The target was a carbohydrate-binding protein from Clostridia.

Target sequence: MFRLPTAQRRIEKRQTAQIDHGISITPMPITMNEEVTITYDGHLAQNNAQAVYLHVGSGDVRSWENVQDIQMEKVNDAWVANIVPTDSRLNFCFHDGANNWDNNYNLNWSVTVHNGRQI

Starting nanobody, numbered sequentially along the chain: QVQLQESGGGLVQAGGSLRLSCAASGRTSRIHSMGWFRQAPGKEREFVATVLLSTGVIVYADFVKGRFTLSRDNAKNMVYLQMNSLKPEDTAVYYCGAKEGLNGFTKAERYDYWGQGTQVTVSS

Backbone model:
């Protein structure tokens, strides 16, 4: 019998973190080249946005690199997306595709990506 | 090259419970999400629940409202759906699906592998 990925063991060692205003990251700390789930239920979700996009990039917080818009999937009252960070920093915010942004008053959010060392 | 086999469907009275099982075999190491969809006659296949396998995050459709619980057994390559407080509107064919891509985990058209389905019938 083939085994499923060992994500359960990873979760048991590294936990979900609520990092701000309705934003959760699983797992924390984030490890480079490993999958991360972002869950959002902030202002856009509370105002019944029809779509939410994770606006995400790497590099310096004042000069993002490799910027992507990932369409999040609505699950109950929250929005969920998976990403694989490939650099030492993850910068992000959210929008609804209709020019409404949840970007932490233009500060955005930024978290460190671990280089593969177990904490 | 992934094969999925559902079991556990049947006839049950309203308020009852059923436990669905899905066994995965083949090249399962590439699967990022695995879960359940359902299809009633004349309707499109509807998302029920899935697990994002690498992070262990489990997501449920709104209509579940705590009545269903998804779980897994990694050693057996199994995913389970415990369905409680069943209602006649839960009557459908339940399909196990597996997806290789990273996102689109609530969208049936984004799933790559499907089981044959198992009938769940809830009588009033």
């Amino acid at each position: 019998m083939f085994r499923l990925p060992t994500a359960q063991r990873r979760i048991e060692k590294r936990q979900t973190a609520q990092i701000d205003h309705g934003i959760s990251i699983t797992p924390m700390p984030i490890t480079m080249n490993e999958e991360v789930t972002i869950t959002y239920d902030g202002h856009l979700a509370q105002n019944n946005a029809q779509a939410v996009y994770l606006h995400v990039g790497s590099g310096d917080v004042r000069s993002w690199e490799n910027v992507q818009d990932i369409q999040m999937e609505k699950v109950n009252d929250a929005w969920v997306a998976n990403i694989v960070p490939t650099d030492s920093r993850l910068n992000f915010c959210f929008h609804d595709g209709a020019n409404n942004w949840d970007n932490n008053y233009n500060l955005n959010w930024s978290v460190t990506v671990h280089n593969g060392r177990q904490i | 090259q992934v094969q999925l086999q559902e079991s556990g469907g049947g006839l049950v009275q309203a308020g009852g419970s059923l436990r669905l099982s899905c066994a995965a075999s083949g090249r399962t190491s590439r699967i990022h999400s695995m879960g359940w969809f359902r299809q009633a006659p004349g309707k499109e296949r509807e998302f029920v629940a899935t697990v994002l396998l690498s992070t262990g995050v489990i997501v449920y459709a709104d209509f579940v409202k705590g009545r269903f619980t998804l779980s897994r057994d990694n050693a057996k390559n199994m995913v389970y759906l415990q369905m409680n407080s069943l209602k006649p509107e839960d009557t459908a064919v339940y399909y196990c699906g597996a997806k290789e891509g990273l996102n689109g985990f609530t969208k049936a058209e984004r799933y790559d592998y499907w089981g044959q389905g198992t009938q769940v019938t809830v009588s009033s």

All structures were modelled, and every statement about binding rests on a computed assessment of the interface rather than on a measurement.

The first design carried Thr55Ile in the nanobody's CDR2, where the threonine lay against target Glu35, Val36 and Thr37 and hydrogen-bonded to Thr37. It ranked worse than the start. Isoleucine touched only Thr37, and neighbouring binder Val57 lost its contacts. The missing hydroxyl was the likely cause, since isoleucine is similarly branched but cannot form the hydrogen bond.

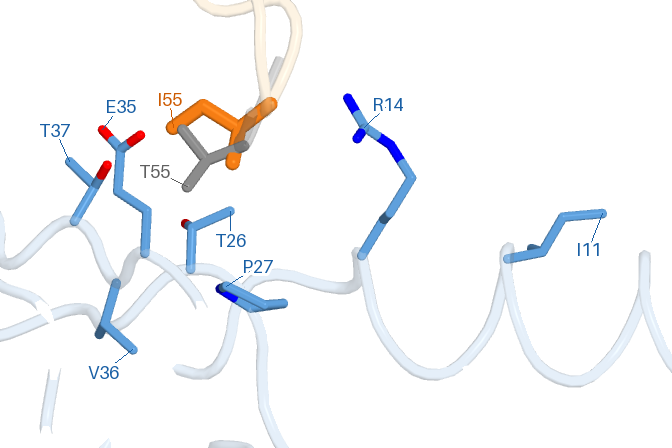
Thr55Ile near target Glu35, Val36 and Thr37, with the old side chain gray, the new one orange and target residues blue. Here and below, any dashes link polar atoms that lie close in one sampled model; the text follows the consensus of the predictions, so the two can differ.

Leu102Tyr and Asn103Lys were combined in CDR3. The leucine had contacted target Glu35, Asn82, Ile83 and Val84, and both original residues had hydrogen-bonded with Asn82. Predicted binding was greatly reduced. No reliable pose emerged; the larger side chains may not have fitted, but their effects could not be separated.

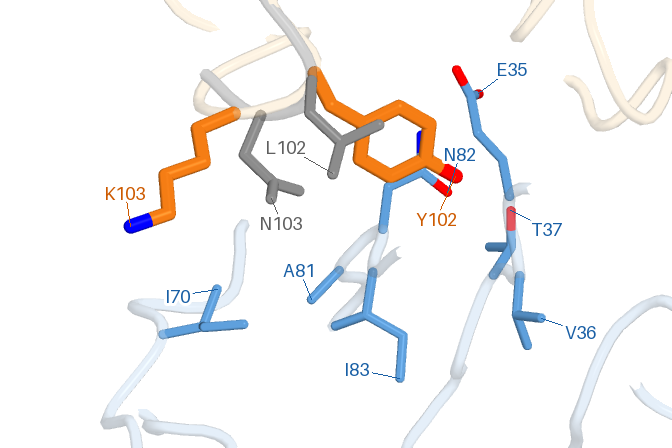
Leu102Tyr and Asn103Lys overlaid on the earlier pose, near target Glu35, Asn82 and Ile83.

Asn103Tyr changed only the asparagine, which bonded to the backbone of target Asn82. This design ranked far worse. The tyrosine reached target Ile70 instead, and binder Leu102 lost touch with target Ile83. The ring apparently could not replace a small amide bonded to the target strand.

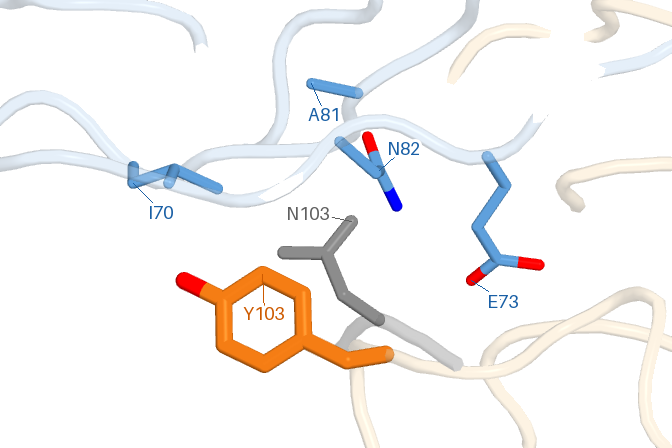
Asn103Tyr with target Ile70, Glu73 and Asn82.

Thr106Arg replaced a CDR3 residue that hydrogen-bonded to target Glu73 through both backbone and side chain. Predicted affinity was much lower. The complex could not be modelled with confidence. Although arginine complements glutamate in charge, its length probably did not suit a position held so close to the target.

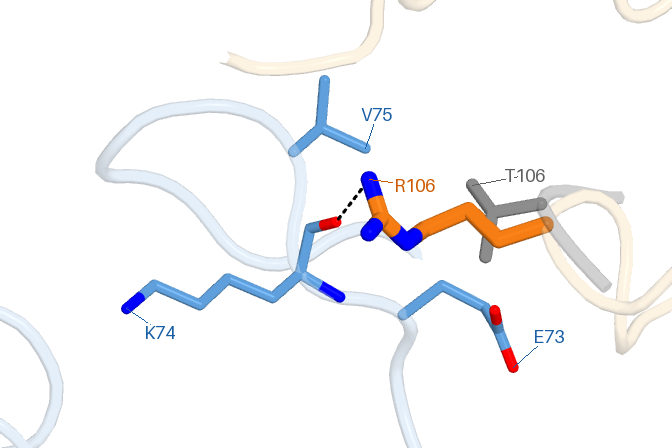
Thr106Arg with target Glu73, Lys74 and Val75.

Leu102Asn with Asn103Thr placed small polar residues at the two CDR3 positions gripping target Asn82. The pair was predicted to be very harmful. Again there was no dependable pose. Loss of the leucine's hydrophobic surface, the asparagine's hydrogen bond, or both could have been responsible.

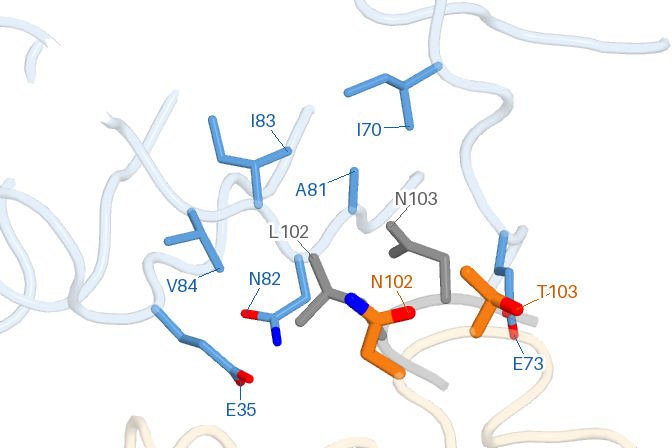
Leu102Asn and Asn103Thr with target Glu35, Asn82, Ile83 and Val84.

In CDR2, Leu52Ser shortened a side chain that only grazed target Thr37, Val80 and Asn82. Predicted binding was essentially unchanged, and the start remained the best design so far. The serine hydrogen-bonded to target Glu35. The leucine had probably contributed little, and the new bond brought no evident benefit.

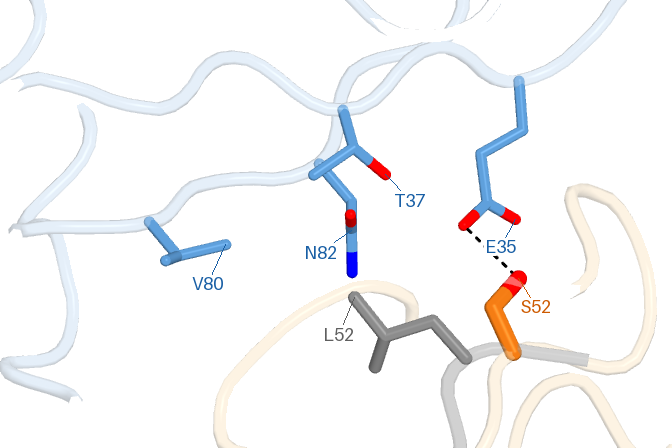
Leu52Ser with target Glu35, Thr37, Val80 and Asn82.

Val57Tyr enlarged a CDR2 residue resting on target Thr26 and Thr37. The design ranked worse. Tyrosine kept Thr37 and reached target Thr39 and Val80 but gave up Thr26, suggesting that the compact valine fitted this part of the sheet better.

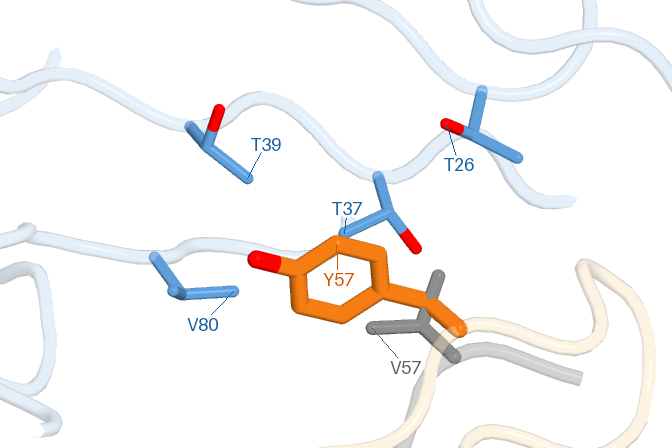
Val57Tyr with target Thr26, Thr37, Thr39 and Val80.

Phe105Asn removed a CDR3 ring that lay against target Glu73 and Val80, at a residue whose backbone bonded to Glu73. Predicted affinity fell sharply. No trustworthy pose was found. Asparagine could in principle keep the backbone bond, so the lost hydrophobic packing was the likelier explanation.

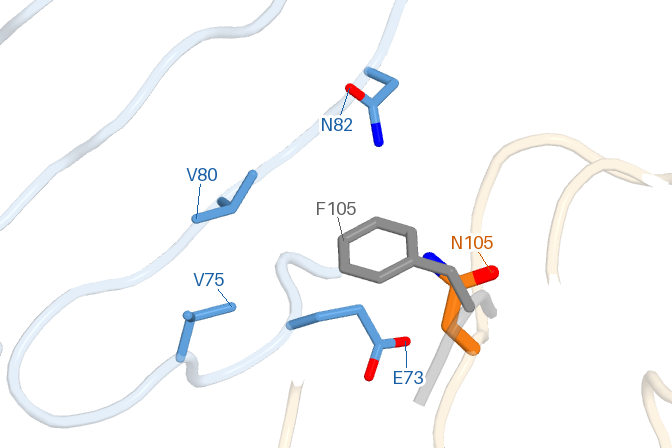
Phe105Asn with target Glu73, Val75, Val80 and Asn82.

Thr55His and Phe105Tyr together altered the threonine bonded to target Thr37 and the ring beside target Val80. The result ranked far worse. Its pose was uncertain. Histidine may have disrupted the threonine's bond, or the tyrosine hydroxyl may have been poorly accommodated, but neither was tested alone.

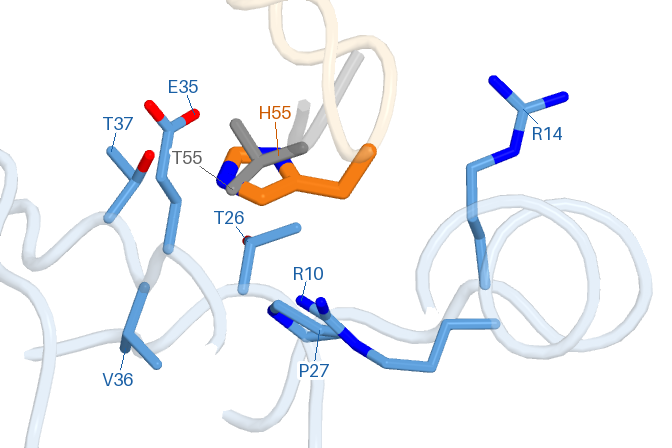
Thr55His with target Glu35, Val36 and Thr37.

In CDR1, His32Arg replaced a histidine that touched and hydrogen-bonded to target Glu35. Predicted binding was improved, and this became the best design so far. Arginine formed a salt bridge with Glu35. Its stable positive charge probably suited the carboxylate better than a largely neutral histidine, despite the nearby like charge of target Arg3.

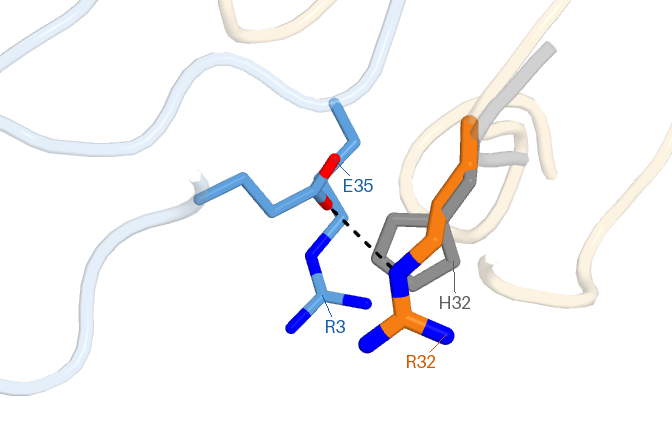
His32Arg with target Arg3 and Glu35.

On the Arg32 background, Asn103Thr alone replaced the amide bonded to the backbone of target Asn82. Predicted affinity was lower. Threonine only brushed target Glu73, and binder Leu102 also lost its backbone bond to Asn82. As with tyrosine, losing the asparagine's anchor on the strand seemed to be the cost.

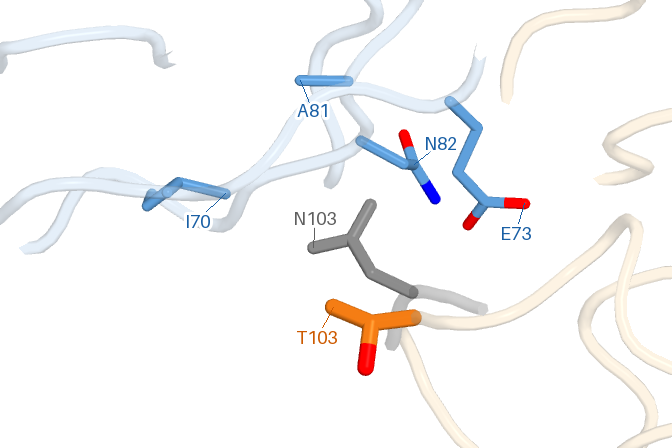
Asn103Thr with target Ile70, Glu73 and Asn82.

Leu102Lys put a charge in place of the leucine nestled among target Glu35, Asn82, Ile83 and Val84. It ranked far worse than the best design so far. Lysine retained Ile83 and Val84, but lost Asn82 and formed no salt bridge with Glu35. The site appeared to need a branched hydrophobic side chain.

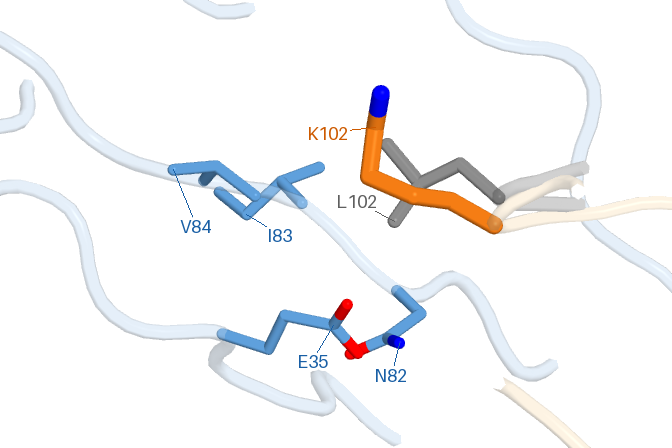
Leu102Lys with target Glu35, Asn82, Ile83 and Val84.

The next design paired Thr28Phe in CDR1 with Val57Leu. The threonine had hydrogen-bonded to the backbone of target Met1, and the valine had covered target Thr26 and Thr37. Predicted binding was strongly reduced. The pose shifted, with the phenylalanine making no lasting contact, the leucine keeping only Thr37, and binder Met34 leaving target Phe2. Either substitution could have dislodged the nanobody.

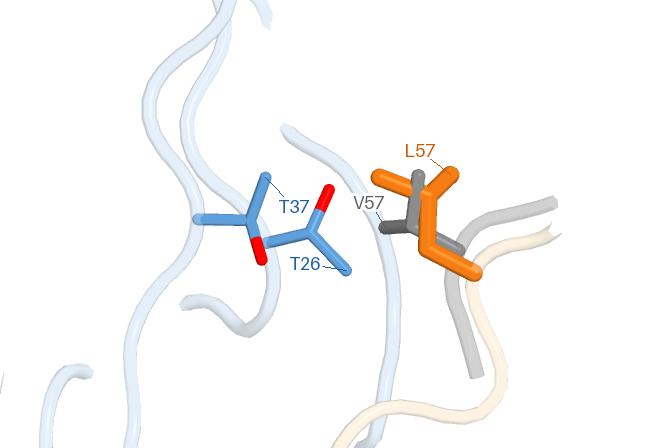
Val57Leu with target Thr26 and Thr37.

Arg30Asp reversed the charge of a CDR1 residue in marginal contact with target Arg3. It was predicted to be harmless but no help, and was not retained. Aspartate stayed just as peripheral, probably too loosely placed for the opposite charges to matter. Binder Leu102 lost its backbone bond to target Asn82 without evident cost.

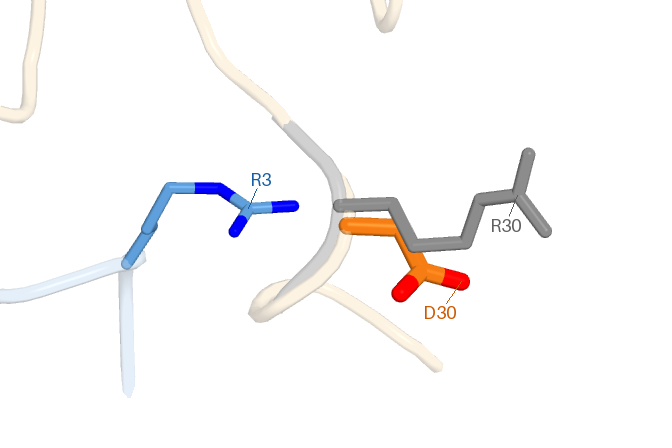
Arg30Asp with target Arg3.

Ser29Phe in CDR1 was combined with Ser54Gly in CDR2. Binder Ser29 had skimmed target Met1, Phe2 and Arg3, while Ser54 had rested on target Glu35. The design ranked better, and both substitutions were carried forward with Arg32. Phenylalanine made no consistent target contact, and the glycine backbone bonded to target Arg14. That bond had also appeared in lower-ranked designs, so the contacts did not explain the gain, and neither substitution could be credited alone.

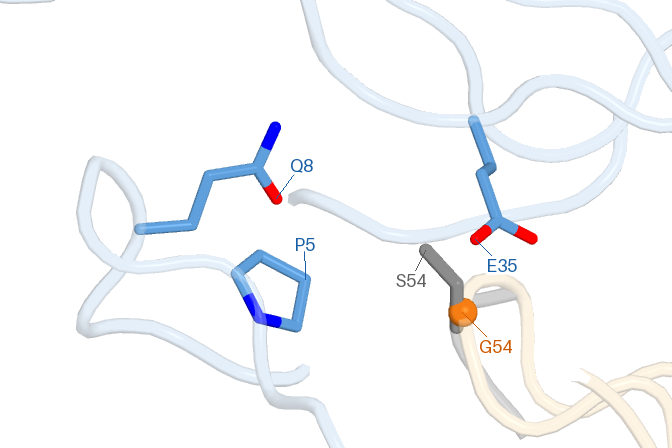
Ser54Gly with target Pro5, Gln8 and Glu35.

Leu52Phe enlarged the CDR2 leucine, which in this background lightly touched target Thr37 and Asn82. Predicted affinity was higher, and the substitution was kept. The ring settled against target Thr37, Val80 and Asn82, and binder Phe105 gained contact with target Val75. Phenylalanine probably filled space that both leucine and serine had left open.

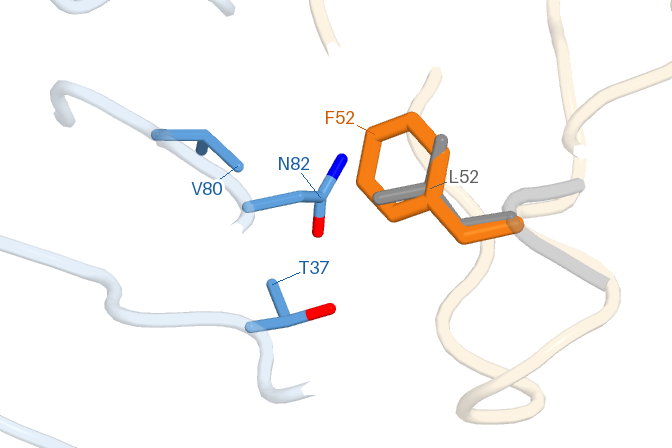
Leu52Phe with target Thr37, Val80 and Asn82.

The best design overall carried Ser29Phe, His32Arg, Leu52Phe and Ser54Gly. It ranked far better than the start, and its interface was predicted with confidence.

Final sequence: QVQLQESGGGLVQAGGSLRLSCAASGRTFRIRSMGWFRQAPGKEREFVATVFLGTGVIVYADFVKGRFTLSRDNAKNMVYLQMNSLKPEDTAVYYCGAKEGLNGFTKAERYDYWGQGTQVTVSS

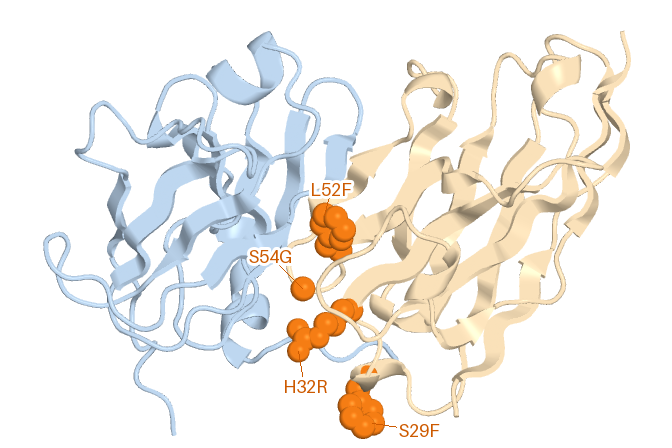
The final complex, with the target pale blue, the binder pale orange and the side chains that differ from the start as orange spheres.

The predictions favored a binder whose CDR3 kept its close fit to the target strands around Glu73 and Asn82. This meant a hydrophobic leucine at binder position 102, an asparagine at 103 bonded to the target backbone, a phenylalanine at 105 over target Val75 and Val80, and a small hydroxyl-bearing threonine at 106. Every substitution tried in this stretch, alone or paired, gave a lower-ranked design.

Outside CDR3, the models favored a positive side chain at binder position 32 facing target Glu35, an aromatic ring at 52 against target Thr37, Val80 and Asn82, a threonine at 55 bonded to Thr37, and a compact valine at 57. Binder Thr28, Met34 and Asn77 helped hold target Met1 and Phe2 in the final model, although none was tested alone. The changes to avoid, as predicted, were long charged residues at 102 or 106, bulky rings at 57 or 103, a small polar residue at 105, and loss of the side-chain hydrogen bonds at 55 and 103.